# Reading a Nanobody Interface on a Mycobacterial Cupin

The target is a cupin type-2 domain-containing protein from Mycobacterium.

Target sequence: MFVSNAREAEPFVAADLSEIRLLVDRATMGIASVSLAHATVAAGAETMWHRLDDTDEIYFVLSGRGLISVGDESRMVGRGDTVWIPAGTPQKIQNVGPGPLAFLCACGPAYVPECDQRVVP

The site is a patch of strands and loops, approached by a 117-residue nanobody.

Starting binder sequence: EVQLVESGGGLVQPGGSLTLSCAASGFTFSDYIMAWYRQAPGKKRELVAYINPDDVTDYMKSVKGRFTISRDNAKNSVYLQMNSLRAEDTAVYYCAAVPSEDNDEYWGQGTLVTVSS

On the target, L67, M76, V96 and P98 offer nonpolar surface, Q94 offers hydrogen bonding, and R65 and R79 carry positive charge. Numbering runs sequentially along each chain, with no antibody scheme, and every change is in the binder. All structures and binding outcomes here are computed, not measured.

## 1. N103->D

Problem: Binder N103, in CDR3, rests on target G78 and hydrogen-bonds to the backbone of R79. True or false: N103->D is predicted to favor binding.

Solution: False; it is predicted to disfavor binding, and the start remains the parent sequence. No reliable pose emerges, so contacts cannot explain why an acid near the target's arginines does not help.

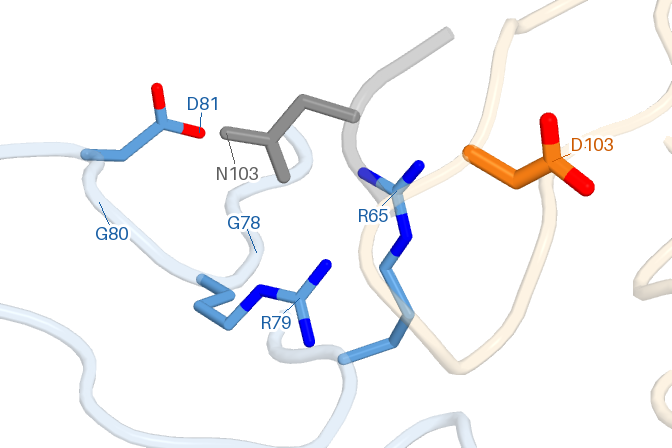
N103->D overlaid on the parent's pose near target G78 and R79, with the old side chain gray, the new one orange and target residues blue. The close-ups each come from a single predicted structure, whose polar contacts are dashed; a bond that most other predictions lack is treated as absent in the text.

## 2. I33->V

Problem: Binder I33, in CDR1, lies against target R65 and V96. Can I33->V be regarded as beneficial for engagement?

Solution: No, it is predicted to be highly detrimental, leaving the binder's placement uncertain. Valine is one carbon smaller and may fail to span both target residues.

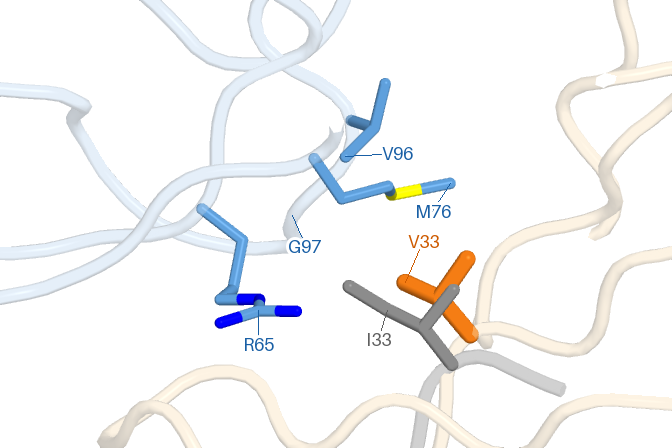
I33->V beside target R65 and V96.

## 3. N52->I

Problem: Binder N52, in CDR2, hydrogen-bonds to the backbone of target V96. Does N52->I render the binder less effective?

Solution: Yes, far less effective in the prediction, with no dependable pose. Isoleucine's side chain cannot hydrogen-bond, which probably leaves the target backbone without a partner.

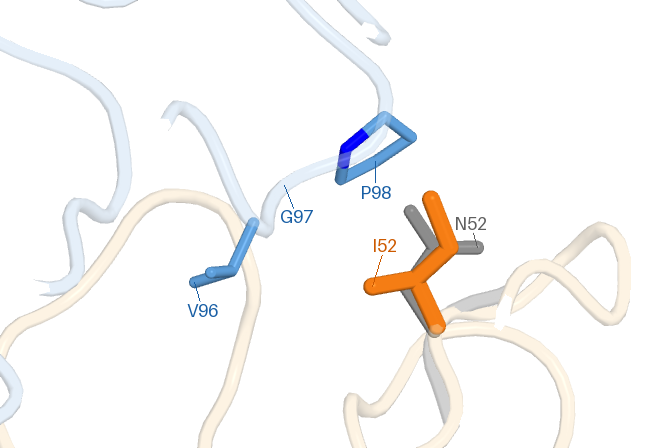
N52->I overlaid on the parent's pose near target V96, G97 and P98.

## 4. I33->W

Problem: Return to binder I33, nestled against target R65 and V96. Will I33->W let the binder engage more strongly?

Solution: No, much less strongly by prediction, and no convincing complex forms. Since smaller and larger side chains both lose, this spot seems to require a close fit.

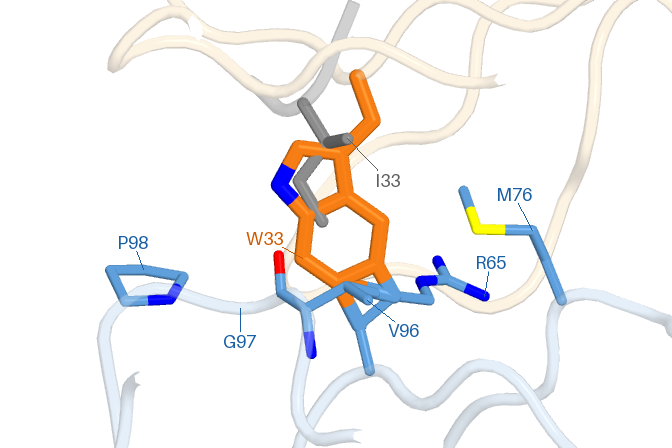
I33->W among target R65, M76 and V96.

## 5. N52->F and D102->E

Problem: Binder N52 bonds to the backbone of target V96, while the backbone of binder D102 bonds to target R65. Pick the word for binding with N52->F and D102->E: stronger or weaker?

Solution: Weaker, by a large predicted margin, with the pose unresolved. Losing the asparagine's amide would fit variant 3, but the effects of these changes cannot be separated.

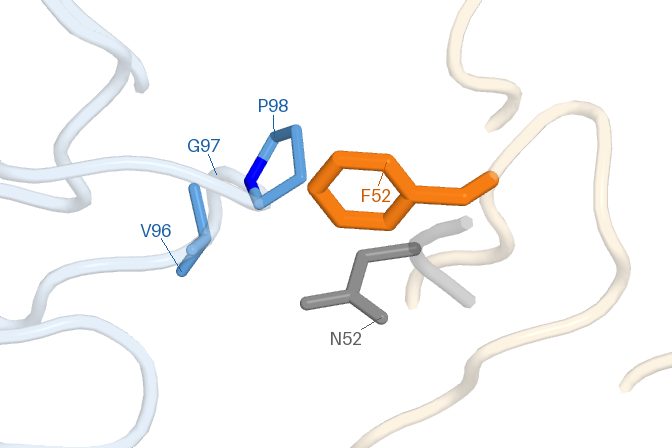
N52->F beside target V96, G97 and P98.

## 6. N103->L

Problem: Binder N103 meets target G78 and the backbone of R79. Tell me whether N103->L gains or loses affinity.

Solution: It loses predicted affinity and has no trustworthy pose. Leucine and aspartate both fall short, suggesting that neither extra hydrophobicity nor negative charge is enough here.

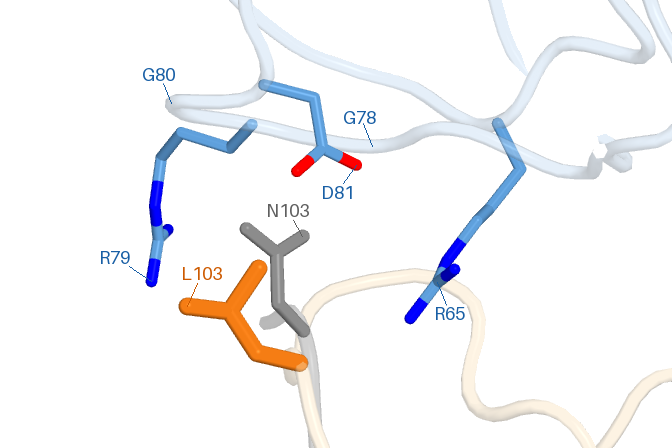
N103->L near target G78, R79 and D81.

## 7. N103->P

Problem: Again take binder N103, touching target G78 and bonding to the backbone of R79. True or false: relative to the parent sequence, N103->P would favor binding.

Solution: True, according to the prediction, and N103->P joins the parent sequence. The backbones of binder P103 and D104 now hydrogen-bond to target R65. Binder E101 gains a bond to the backbone of target G64 and a backbone-to-backbone bond with R79. Proline's ring restricts the chain, perhaps holding CDR3 in a useful shape that aspartate and leucine do not enforce.

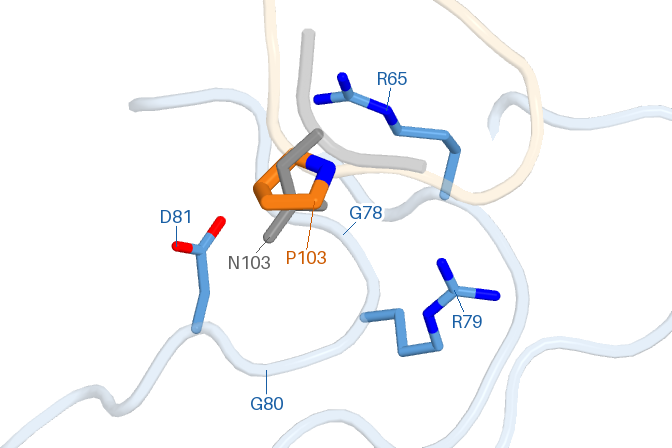
N103->P near target R65, G78 and R79.

## 8. E101->H

Problem: Binder E101 hydrogen-bonds to the backbones of target G64 and R79. Can E101->H be regarded as beneficial?

Solution: No, it is computed to be very detrimental, and the binder finds no clear seat. Histidine probably cannot reproduce glutamate's reach and negative charge in this arginine-flanked spot.

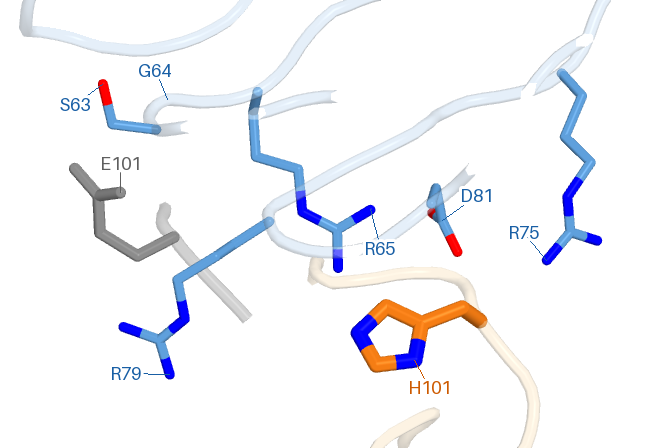
E101->H overlaid on the parent's pose near target S63, G64 and R79.

## 9. S100->D

Problem: Binder S100, in CDR3, sits against target P98. Does S100->D render the binder less effective?

Solution: Yes, predicted binding falls sharply, and the geometry is uncertain. Pressing a larger, charged group against a nonpolar ring may cost it water without supplying a replacement partner.

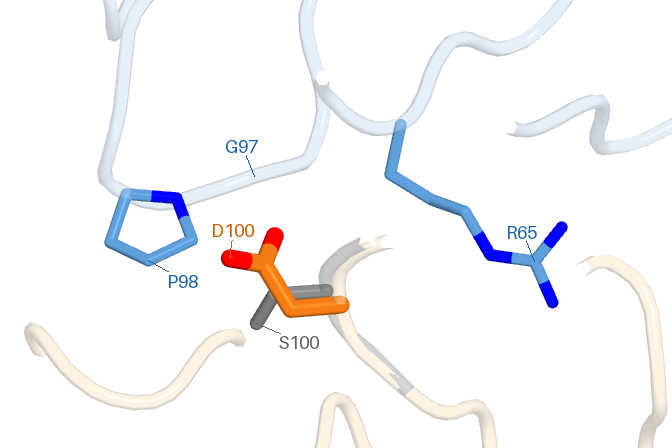
S100->D beside target R65, G97 and P98.

## 10. Y50->H and E101->T

Problem: Binder Y50, in CDR2, covers target M76 and V96 and hydrogen-bonds to Q94. Binder E101 holds the target backbone at G64 and R79. Will Y50->H with E101->T strengthen engagement?

Solution: No, modelled engagement is far weaker, without a credible pose. Both replacements are shorter and may miss their partners, although either could account for the loss.

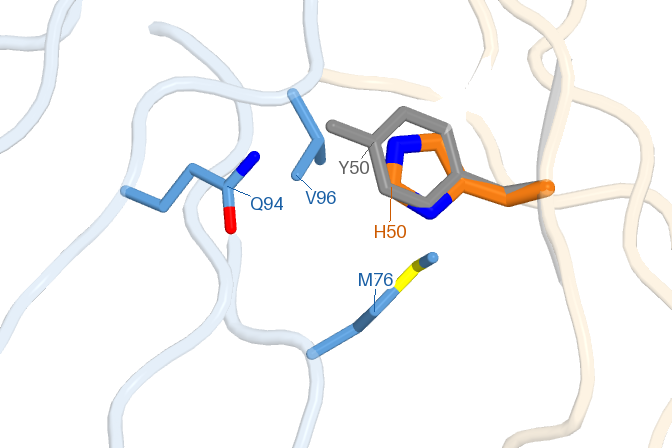
Y50->H overlaid on the parent's pose near target M76, Q94 and V96.

## 11. P53->V

Problem: Binder P53, in CDR2, leans on target P98. Which word describes binding after P53->V: stronger or weaker?

Solution: Much weaker, in the prediction. Binder V53 keeps no consistent contact, and hydrogen bonds disappear from binder Y50 to target Q94 and from the binder's D104 backbone to target R65. These wider losses suggest that proline helps position the binder as well as supplying contact.

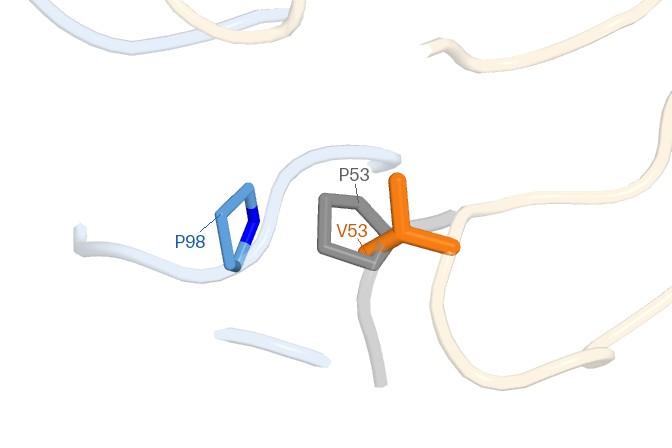
P53->V beside target P98.

## 12. D104->P

Problem: Binder D104, in CDR3, hydrogen-bonds through its backbone to target R65. Tell me whether D104->P gains or loses affinity.

Solution: It is predicted to lose affinity. Binder P104 only grazes target R65, and neighboring P103 loses its bond to that arginine, although binder E101 gains contact with target G64. A second consecutive proline may turn the backbone oxygens away from the arginine.

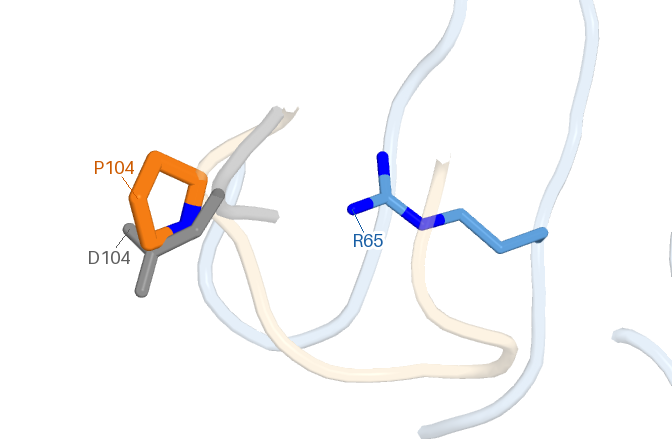
D104->P beside target R65.

## 13. P53->K

Problem: The ring of binder P53 meets target P98. True or false: P53->K would favor binding.

Solution: False; it is expected to disfavor binding heavily, and no settled pose appears. Lysine, like valine, lacks the ring that may brace CDR2.

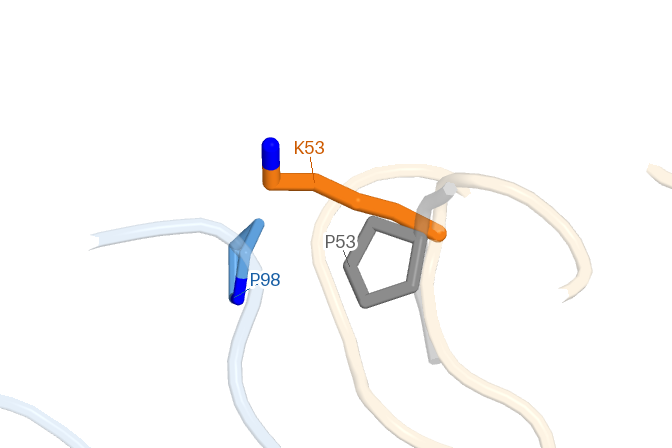
P53->K overlaid on the parent's pose beside target P98.

## 14. D54->L and D104->E

Problem: Binder D54, in CDR2, just brushes target P98, while the backbone of binder D104 bonds to target R65. Can D54->L with D104->E be regarded as beneficial?

Solution: Yes, the pair is predicted to be beneficial, and both enter the parent sequence. Binder L54 now packs against target P98, and binder E104 keeps the backbone bond. Leucine plausibly suits that nonpolar ring better than aspartate, but neither change is tested alone.

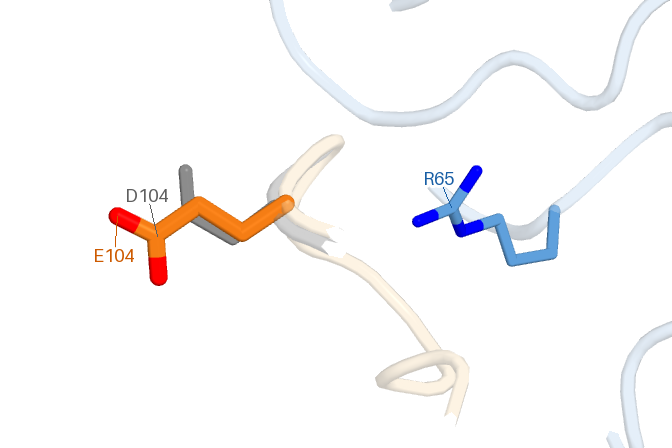
D104->E beside target R65.

## 15. P99->D

Problem: Binder P99, in CDR3, offers a backbone hydrogen bond to target R65. Does P99->D render the binder less effective?

Solution: No, more effective as modelled, so the parent sequence takes P99->D. The backbone bond persists, yet binder V98 loses contact with target M76, and binder S100 and P103 lose backbone bonds to target R65. The contacts do not explain the gain; general attraction to the target's arginines is one possibility.

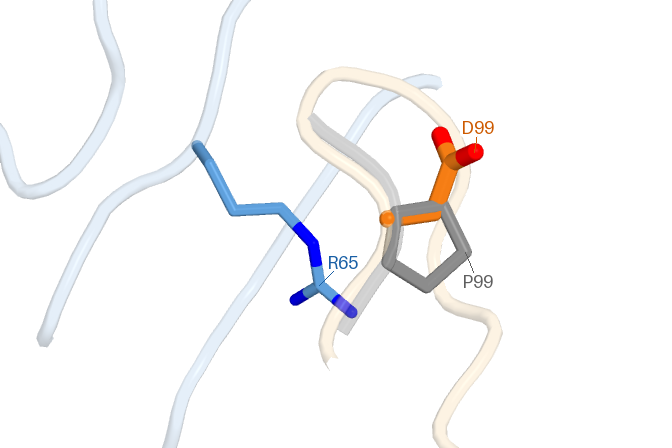
P99->D beside target R65.

## 16. S100->W

Problem: Binder S100 touches target P98. Will S100->W let the binder engage more strongly?

Solution: No, far less strongly by prediction. Binder W100 spreads over target G64, R65, P98 and G99, and binder V98 regains target M76. However, binder N52 loses its bond to the target's G97 backbone, and binder E101 loses its contact with target S63 and its bond to G64. Bulk seems to displace useful interactions, so, as with aspartate, the smaller serine fares better.

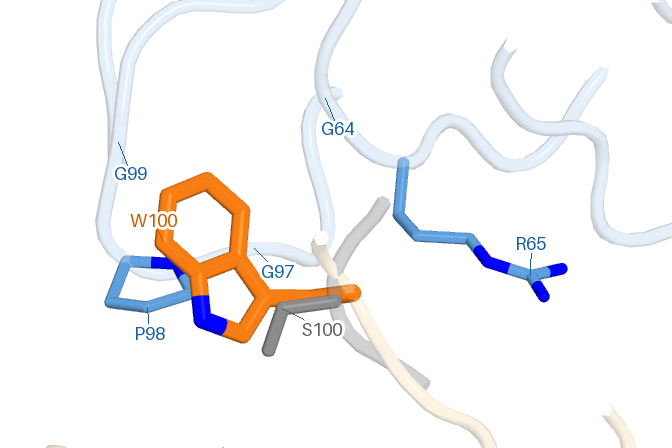
S100->W among target G64, R65, P98 and G99.

## What this target wants

The best design is variant 15, carrying D54->L, P99->D, N103->P and D104->E. It is predicted to bind far better than the start, with moderate confidence in the modelled interface.

Final binder sequence: EVQLVESGGGLVQPGGSLTLSCAASGFTFSDYIMAWYRQAPGKKRELVAYINPLDVTDYMKSVKGRFTISRDNAKNSVYLQMNSLRAEDTAVYYCAAVDSEDPEEYWGQGTLVTVSS

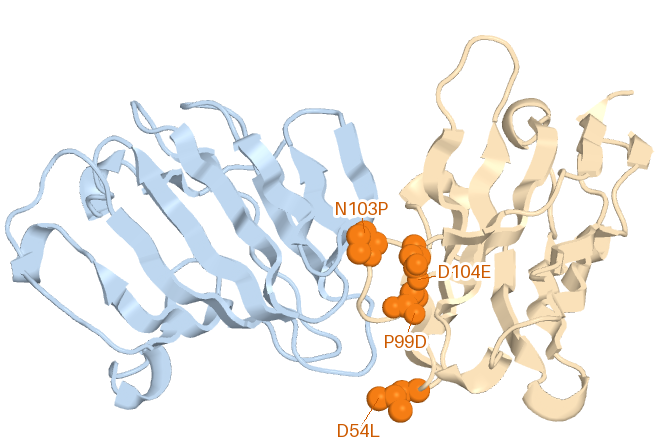
The final complex, with the target pale blue, the binder pale orange and side chains that differ from the start as orange spheres.

The predictions favor an acidic CDR3 shaped around the target's arginines. Binder D99, D102 and E104 present backbone to target R65, while binder E105 and D102 form salt bridges with target R65 and R79, respectively. Glutamate is preferred at binder position 101, proline at 103 and a small serine at 100.

Elsewhere they favor a snug binder I33, a hydrogen-bonding N52, and a rigid P53 against target P98, possibly helped by nonpolar binder L54. Binder Y50 and D58 bond to target Q94, framework L47 covers target L67 and M76, and framework K44 pairs with target E73, though no variant isolates these contacts.

The predictions disfavor resizing binder I33, making N52 hydrophobic, replacing P53, adding bulk or negative charge at 100, and placing proline at 104.